# A nanobody against L-rhamnose mutarotase

Target, L-rhamnose mutarotase from the Terrabacteria group: MQRILSRTRLRAGREHEYDQTHATIPPELAERLRGAGVANWSIWRDGQDLVHLIEVEDYRAMRRSLADDPVNAAWQDVINPLLEADDDYSGNDDGVPLVWTLEGQA

Starting nanobody (VHH): EVQLVESGGGVVQPGGSLRLSCAASGFTVSSGAMAWYRQAAGIERELIASIFPNGYLSYVDSVKGRFTISRDNSENTMYLQMNSLRAEDTGLYYCARYGGRGDRRIYWGQGTLVTVSS

A model of the two together, with the target as the first chain:
Amino acid sequence: MQRILSRTRLRAGREHEYDQTHATIPPELAERLRGAGVANWSIWRDGQDLVHLIEVEDYRAMRRSLADDPVNAAWQDVINPLLEADDDYSGNDDGVPLVWTLEGQA
Amino acid sequence: EVQLVESGGGVVQPGGSLRLSCAASGFTVSSGAMAWYRQAAGIERELIASIFPNGYLSYVDSVKGRFTISRDNSENTMYLQMNSLRAEDTGLYYCARYGGRGDRRIYWGQGTLVTVSS
């Protein structure tokens, strides 16, 4: 199980619309995420900055499997216009590097 | 060419009903995600309801149970049935179509005015 931190950024003035739009996601998309090995996905918003915490079996594989998924694509068509740049489904990184955890220290 | 034309707005008393229509051309209403937005005077346009290609529907809390979004493929039209209207529902109602693969734009209609007053 990997714990991945990722960042996306909203276009200015889109913060309220994002909160409303992403308050829920289509249940079928949630099922596709779980089927791709996602145990949990949380999003915090600080102004225009979005911080994602993703608990997933294999982050790169999950991103690649969802890149062409029709249910995810329809959702991204709604979300991406709110973002400065589209979310990256290439599967070519491991998110923001982890420096330290309390639980990792004996 | 994507075009959206709203109709069905008007003046109604509190507790009344209206049905809004969004006639679409240049695309099929079931081919992408679509939505209704509303804009009250001096306020930013707000999302109120969405319909997705797979049939999933989403509503903001303030309209849940009162508004119903739907589409009719044979008429190539999206609808918003608005029941139990309140004064705070007054505003300009827009239909929207989200672009698609590689198109980050949102396509808007001209808007139709709904006034709820006694």
């Amino acid at each position: 199980m990997q714990r991945i931190l990722s960042r996306t950024r909203l276009r200015a003035g889109r913060e309220h619309e994002y909160d409303q739009t992403h308050a829920t996601i289509p249940p079928e998309l949630a099922e596709r995420l779980r089927g791709a090995g996602v145990a949990n996905w949380s999003i915090w918003r600080d102004g225009q900055d979005l911080v994602h915490l993703i608990e997933v079996e294999d982050y790169r594989a999950m991103r690649r499997s969802l890149a062409d998924d029709p249910v995810n694509a329809a959702w991204q068509d709604v979300i991406n216009p709110l973002l400065e740049a589209d979310d990256d489904y290439s599967g070519n990184d491991d998110g923001v590097p982890l420096v330290w955890t309390l639980e990792g220290q004996a | 060419e994507v075009q959206l034309v709203e109709s069905g707005g008007g003046v109604v008393q509190p507790g009344g009903s209206l049905r809004l229509s969004c006639a679409a051309s240049g695309f099929t209403v079931s081919s992408g995600a679509m939505a209704w937005y509303r804009q009250a005077a001096g306020i930013e346009r707000e999302l109120i309801a969405s319909i997705f290609p797979n049939g999933y529907l989403s509503y903001v809390d303030s309209v849940k149970g009162r508004f119903t979004i739907s589409r009719d493929n044979s008429e190539n039209t999206m609808y918003l049935q608005m029941n139990s209207l309140r004064a705070e529902d007054t505003g300009l109602y827009y239909c929207a179509r989200y672009g698609g693969r590689g198109d980050r734009r949102i396509y808007w209609g001209q808007g139709t005015l709904v006034t709820v007053s006694s």

The site comprised two stretches of helix and loop on the target, roughly Arg11 to Glu28 and Val71 to Asp86. In the starting design, the binder's framework met target Glu17, Gln20 and Thr21. Its CDR2 loop covered a largely nonpolar surface around Pro26, Ala74, Trp75 and Val78, and its CDR3 loop reached from Asp77 to Asp86.

Residues are numbered sequentially along each chain, without an antibody numbering scheme. All structures and all changes in binding described here were computed, not measured.

## The CDR3 and CDR2 contacts

For binding to the target, Arg104→Tyr in the binder's CDR3 was predicted to be detrimental. The arginine had hydrogen-bonded to the backbone of target Asn80, Leu83 and Glu84 and formed a salt bridge with Asp86, despite lying near the target's positive Arg11. The variant could not be placed reliably, but losing the charge and several hydrogen-bond donors was a plausible cost.

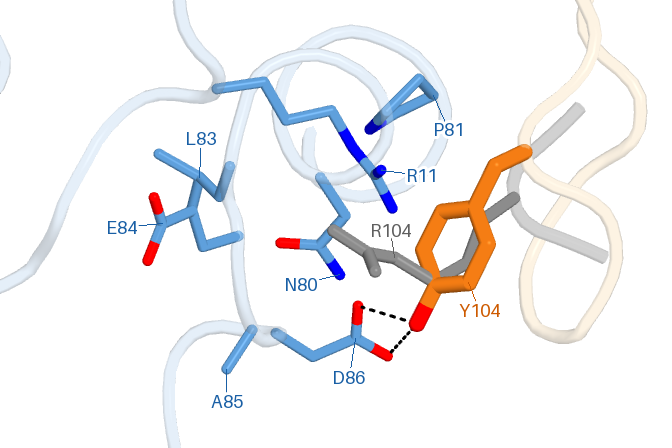
Arg104→Tyr, with the old side chain in gray, the new one in orange and target residues, including Asn80, Leu83 and Asp86, in blue. These views use one predicted model apiece and draw its polar contacts as dashes; the text follows the consensus of the predictions, so the two can differ.

Once Tyr98→Met and Arg104→Leu were in the sequence, predicted affinity was lower than that of the starting design. These CDR3 swaps removed both a ring that lay against target Asp77 and Val78 and the arginine's polar end. The new binding geometry was uncertain, and the loss could not be divided between them.

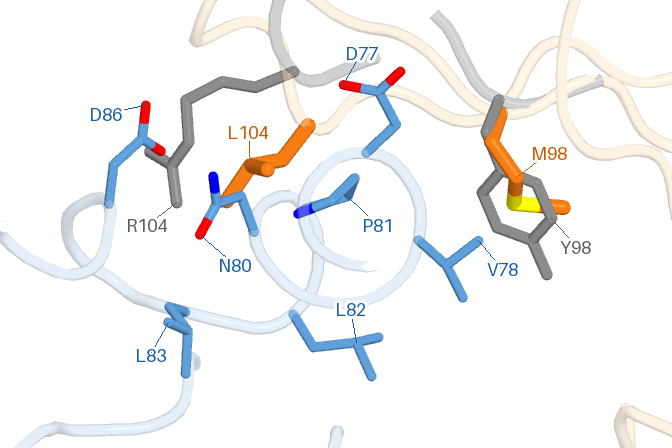
Tyr98→Met and Arg104→Leu, laid onto the earlier design's pose, near target Asp77, Val78 and Asp86.

With Phe52→Leu in CDR2 and Arg101→His in CDR3, the modelled complex seemed more loosely bound. Phe52 had rested on target Ala74, Trp75 and Val78, whereas Arg101 only grazed Asp77. That made the missing ring the likelier cause, although no dependable structure supported the inference.

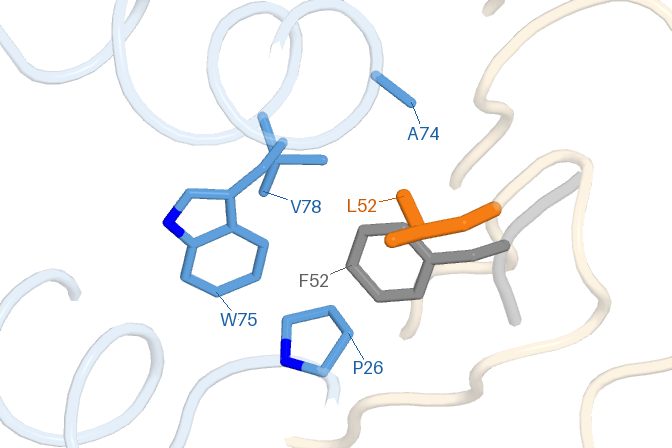
Phe52→Leu beside target Ala74, Trp75 and Val78.

The Ile106→Pro variant was predicted to be a weaker binder than the starting design. This CDR3 isoleucine had made a nonpolar contact with target Pro81. Proline is shorter and restricts the backbone, and either property might have mattered, but its placement remained unresolved.

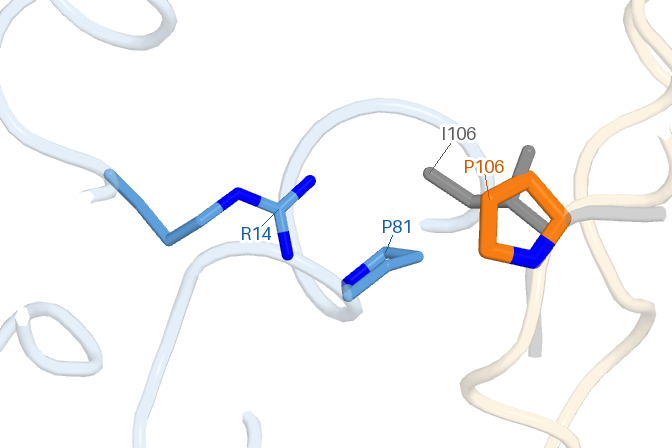
Ile106→Pro near target Arg14 and Pro81.

The prediction for Pro53→Ala with Asn54→Asp was that the pair weakened binding. In CDR2, Pro53 had touched target Ala74, and Asn54 had hydrogen-bonded to target Glu28. An aspartate might repel that glutamate and an alanine might loosen the loop, but the model was too uncertain to distinguish these explanations.

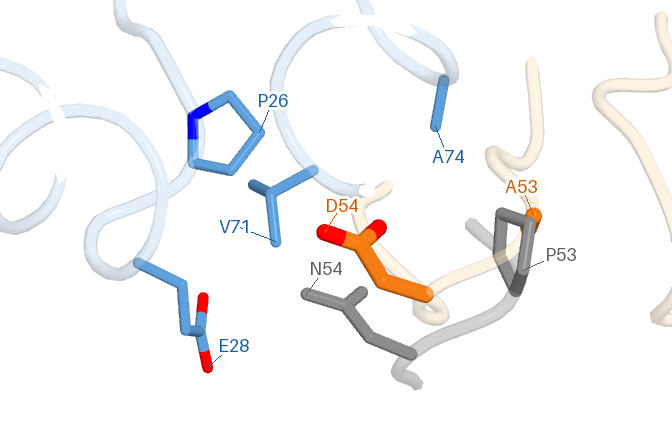
Pro53→Ala and Asn54→Asp near target Glu28 and Ala74.

## The CDR2 edge near target Thr24

Engineered into the starting design, Ser58→Asn greatly tightened predicted binding. The serine had brushed target Thr24, and the asparagine made similarly faint contact with Gln20 and Thr21. Elsewhere, binder Tyr56 gained a hydrogen bond to target Thr24, while binder Leu47 lost contact with Thr21. The benefit may therefore have been indirect, since the new side chain's own contacts hardly explained its size. This variant became the best design so far.

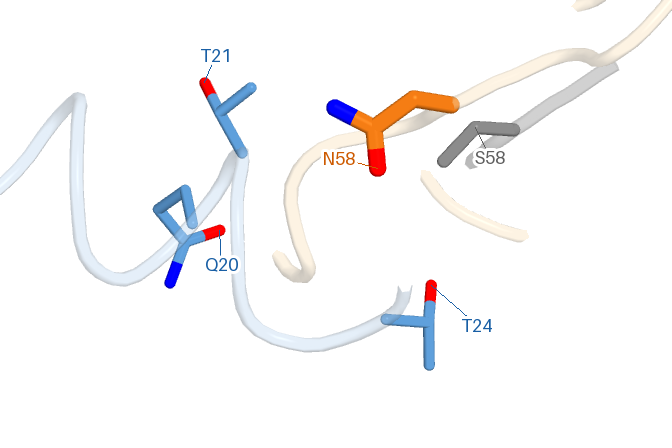
Ser58→Asn beside target Gln20, Thr21 and Thr24.

## The surface around target Val78 and Pro81

Together, Phe52→Leu and Arg104→Thr were predicted to be highly detrimental relative to the Asn58 design. The pair removed the ring at target Ala74, Trp75 and Val78, along with the long, charged side chain that reached Asp86. No trustworthy arrangement emerged, and either swap could have contributed.

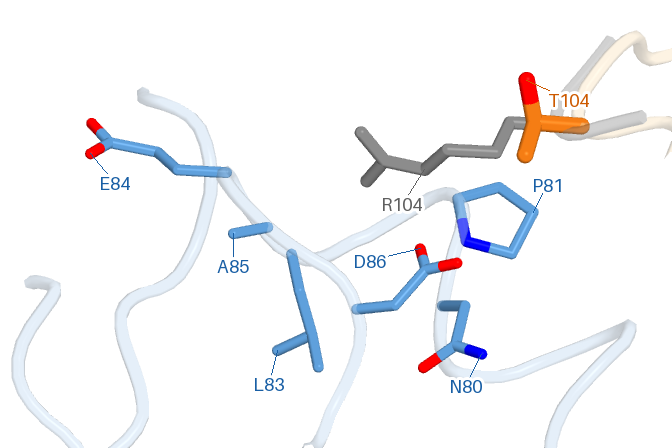
Arg104→Thr, laid onto the earlier design's pose, near target Asn80, Leu83 and Asp86.

Once Phe52→Met was in the sequence, computed affinity was much lower. Methionine still touched target Ala74, Trp75 and Val78, so the contact partners alone did not explain the drop. A flat, rigid ring probably fitted this nonpolar patch better than a flexible chain did.

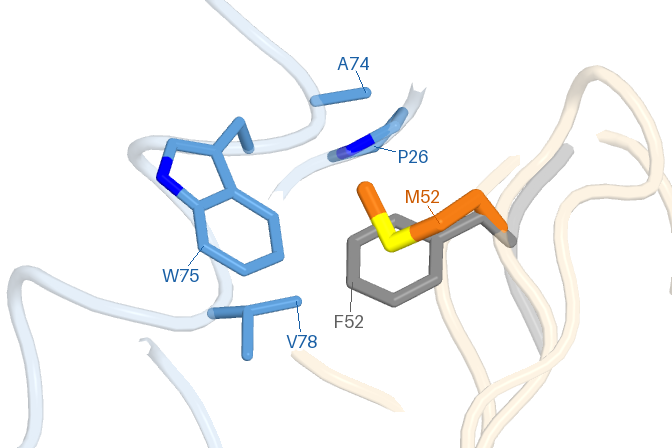
Phe52→Met beside target Ala74, Trp75 and Val78.

With Tyr98→Met alone, the modelled complex seemed far more loosely bound. Tyrosine had offered a broad face to target Asp77 and Val78. The methionine's contacts could not be established, but the result suggested that a nonpolar chain was not enough here.

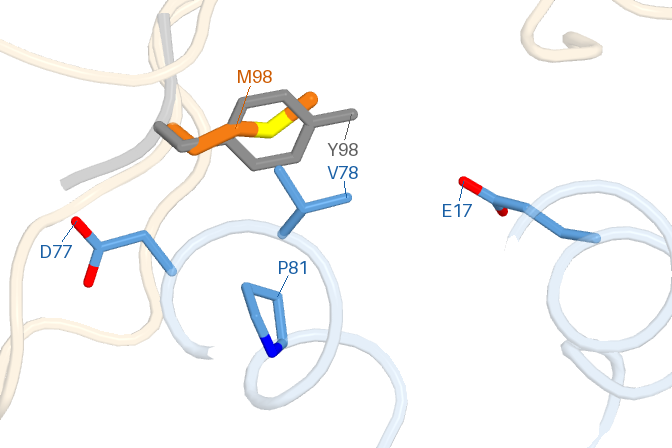
Tyr98→Met near target Asp77, Val78 and Pro81.

The Ile106→Trp variant was predicted to be a much weaker binder than the best design so far. It gave no reliable view of what replaced the isoleucine's contact with target Pro81. Taken with the earlier proline result, it hinted that this position suited a moderately sized, branched side chain.

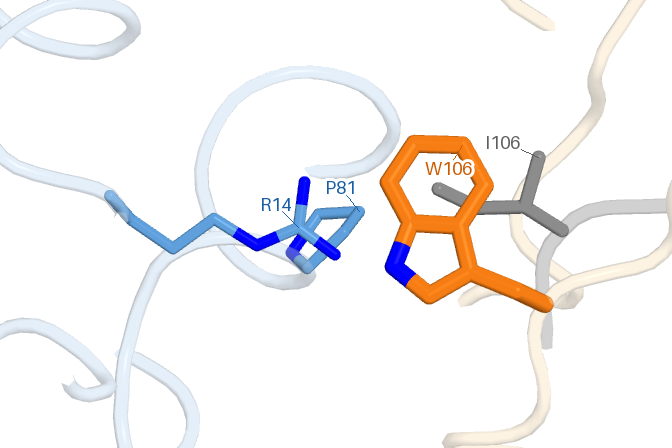
Ile106→Trp near target Arg14 and Pro81.

## The patch at target Pro26 and Val71

Engineered into the best design so far, Asn54→Phe tightened predicted binding. It exchanged the hydrogen bond to target Glu28 for packing against Pro26, Glu28, Val71 and Ala74. Covering this mostly nonpolar patch was apparently worth more than the polar bond. Phe54 was carried forward alongside Asn58.

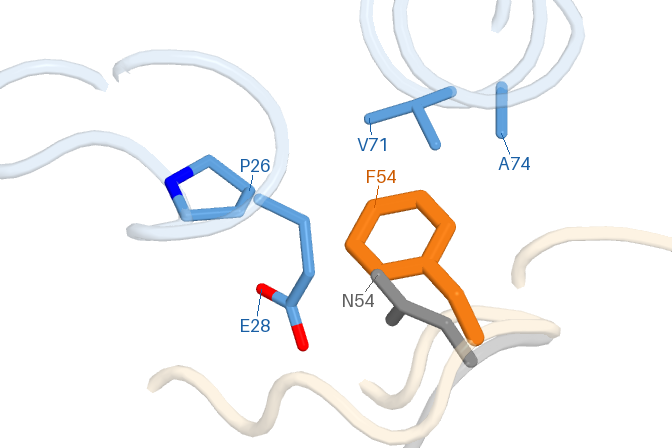
Asn54→Phe among target Pro26, Glu28, Val71 and Ala74.

For binding, Phe54→Tyr combined with Gly99→Pro was predicted to be strongly detrimental. The tyrosine met target Pro70 and Val71, giving up Pro26, Glu28 and Ala74. In CDR3, Gly99 had skimmed target Asp77, whereas the proline lay against Pro81, and binder Arg104 lost contact with target Ala85. The added hydroxyl may have displaced the ring, or the proline may have reshaped CDR3, but neither swap was tested alone.

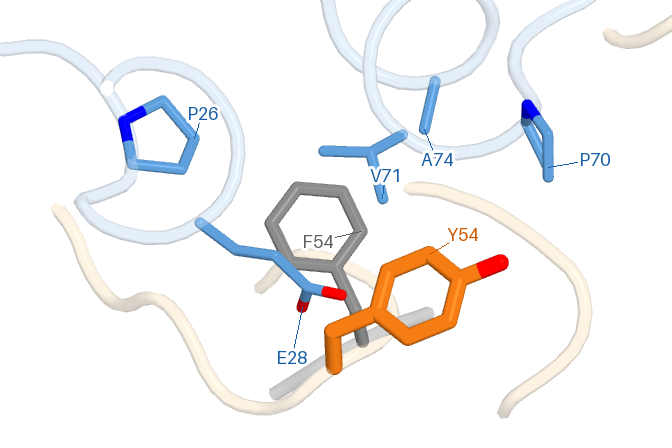
Phe54→Tyr near target Pro26, Pro70 and Val71.

## CDR1 and CDR3 around target Asp77 and Val78

Once Tyr98→Lys and Arg104→Gln were in the sequence, expected affinity was far lower. The lysine kept contact with target Asp77, lost Val78 and formed a salt bridge with Asp86, while the glutamine held none of the arginine's contacts. Other changes suggested a shifted binder: its Tyr37 left target Glu17, its Ala33 met Ala74, and its Arg45 and Leu47 gained backbone hydrogen bonds to Arg14 and Glu17, respectively. The new contacts apparently did not make up for those lost.

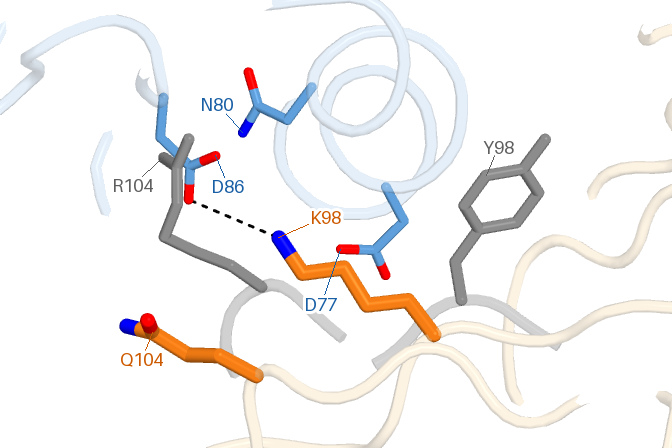
Tyr98→Lys and Arg104→Gln, with the old binder laid onto the new pose, near target Asp77, Asn80 and Asp86.

With Ala33→Val in CDR1 and Arg101→Gly in CDR3, the modelled complex seemed more tightly bound. Valine packed against target Ala74 and Val78, which alanine had scarcely reached, while position 101 stayed in marginal contact with Asp77. Binder Phe54 lost target Ala74, and binder Arg104 lost Ala85. Better filling by valine was a plausible explanation, though glycine's effect on the loop could not be excluded. Both swaps were carried forward.

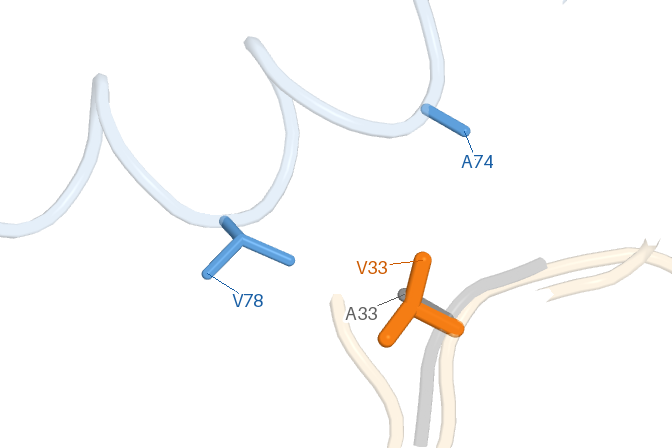
Ala33→Val beside target Ala74 and Val78.

The Tyr98→Phe variant was about the same as the best design so far in predicted binding. Both rings rested on target Asp77 and Val78, which suggested that the hydroxyl added little. Tyrosine was retained.

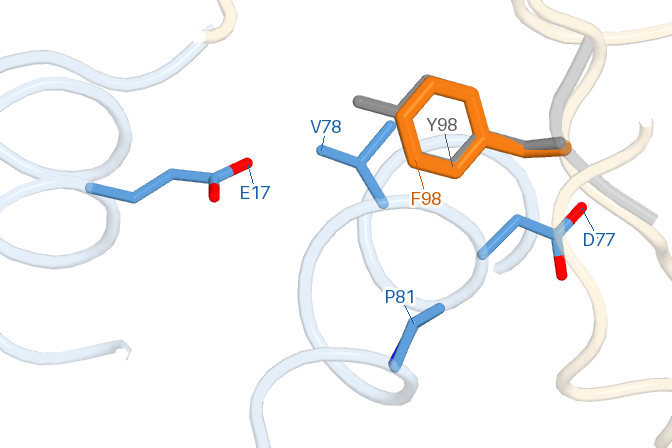
Tyr98→Phe near target Glu17, Asp77 and Val78.

The prediction for Leu57→Lys with Tyr98→Pro was that the pair weakened binding. Position 57 in CDR2 had no lasting contact with the target before or after. Proline kept target Asp77 but lost Val78, and binder Tyr37 lost its hydrogen bond to Glu17. These losses may have outweighed a new salt bridge from binder Glu44 to target Arg14 and new backbone-mediated hydrogen bonds linking binder Asn58 to target Thr21 and binder Asp61 to target Gln20.

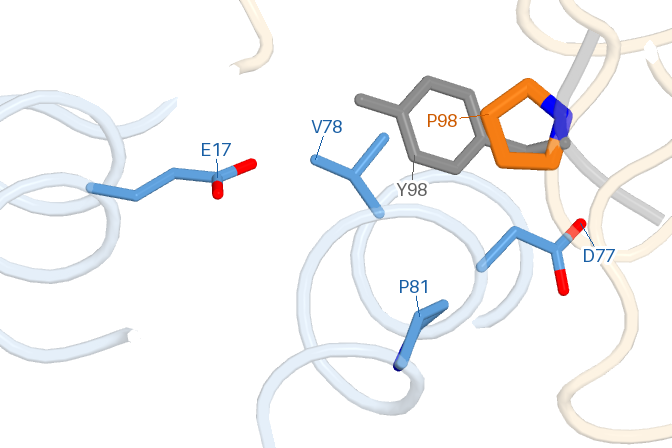
Tyr98→Pro near target Glu17, Asp77 and Val78.

Engineered into the best design so far, Tyr98→Val greatly loosened predicted binding. Valine still reached target Asp77 and Val78, the backbone of binder Gly100 gained a hydrogen bond to Asp77, and binder Arg104 was no longer close to target Arg11. However, target Glu17 lost both its hydrogen bond with binder Tyr37 and its packing with binder Leu47. The ring at 98 may thus have helped seat the framework, since the Tyr37 bond also disappeared in the lysine and proline variants.

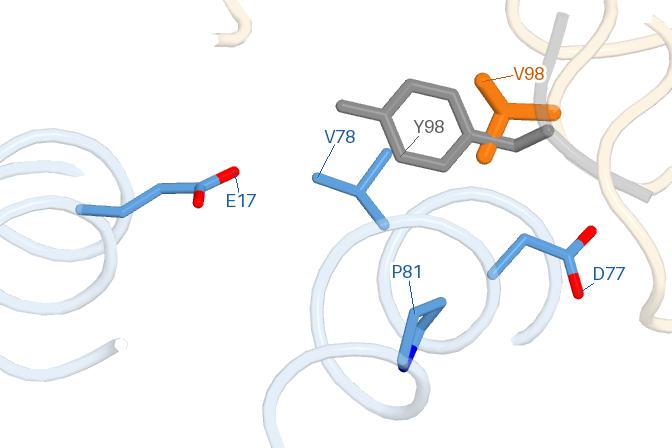
Tyr98→Val near target Glu17, Asp77 and Val78.

## The contacts at target Val71 and Asp86

For binding to the target, Phe54→His with Arg104→Tyr was predicted to be highly detrimental. The smaller, more polar histidine kept target Val71 but lost Pro26 and Glu28. Tyrosine lay against target Asn80, Pro81 and Asp86 and hydrogen-bonded to Asp86, but lacked the arginine's salt bridge and bonds to the backbone. Binder Tyr98 also lost contact with target Asp77. Both swaps plausibly contributed, and Arg104→Tyr had already been unfavorable alone.

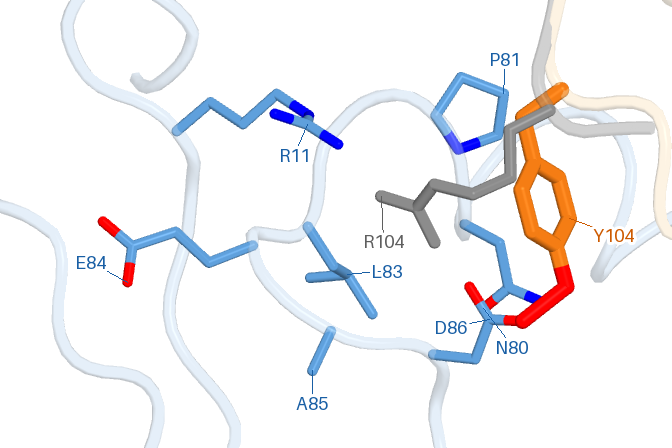
Arg104→Tyr near target Asn80, Pro81 and Asp86.

## The whole interface

The best design overall carried Ala33→Val, Asn54→Phe, Ser58→Asn and Arg101→Gly. It was predicted to bind far better than the starting nanobody, and its interface was modelled with confidence.

Final sequence: EVQLVESGGGVVQPGGSLRLSCAASGFTVSSGVMAWYRQAAGIERELIASIFPFGYLNYVDSVKGRFTISRDNSENTMYLQMNSLRAEDTGLYYCARYGGGGDRRIYWGQGTLVTVSS

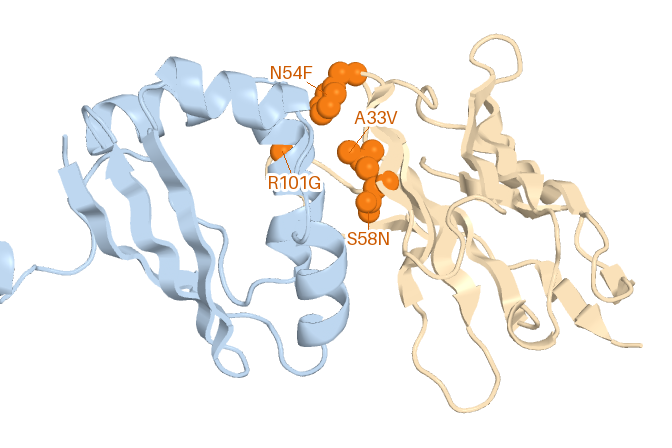
The final complex, with the target in pale blue, the binder in pale orange and the side chains that differ from the start as orange spheres.

The predictions favored a binder that covered the target's nonpolar surface with well-fitting rings: Phe52 on Ala74, Trp75 and Val78, Phe54 on Pro26 and Val71, and tyrosine or phenylalanine at 98 on Asp77 and Val78. They also favored the small, branched Val33, tested only together with Gly101. Polar contacts surrounded this core, with binder Arg104 holding the target's loop backbone and Asp86, and binder Tyr37 bonding to Glu17. Asparagine was preferred to serine at binder position 58, possibly because it helped the nearby Tyr56 bond to target Thr24.

The predictions argued against nonaromatic side chains at binder positions 52 and 98, against the uncharged replacements tried for Arg104, and against proline or tryptophan in place of Ile106, even though that residue was not among the final design's main contacts. Aspartate, tyrosine and histidine at 54 also appeared only in less favorable variants, but each came with a second swap, so the case for avoiding them was less certain.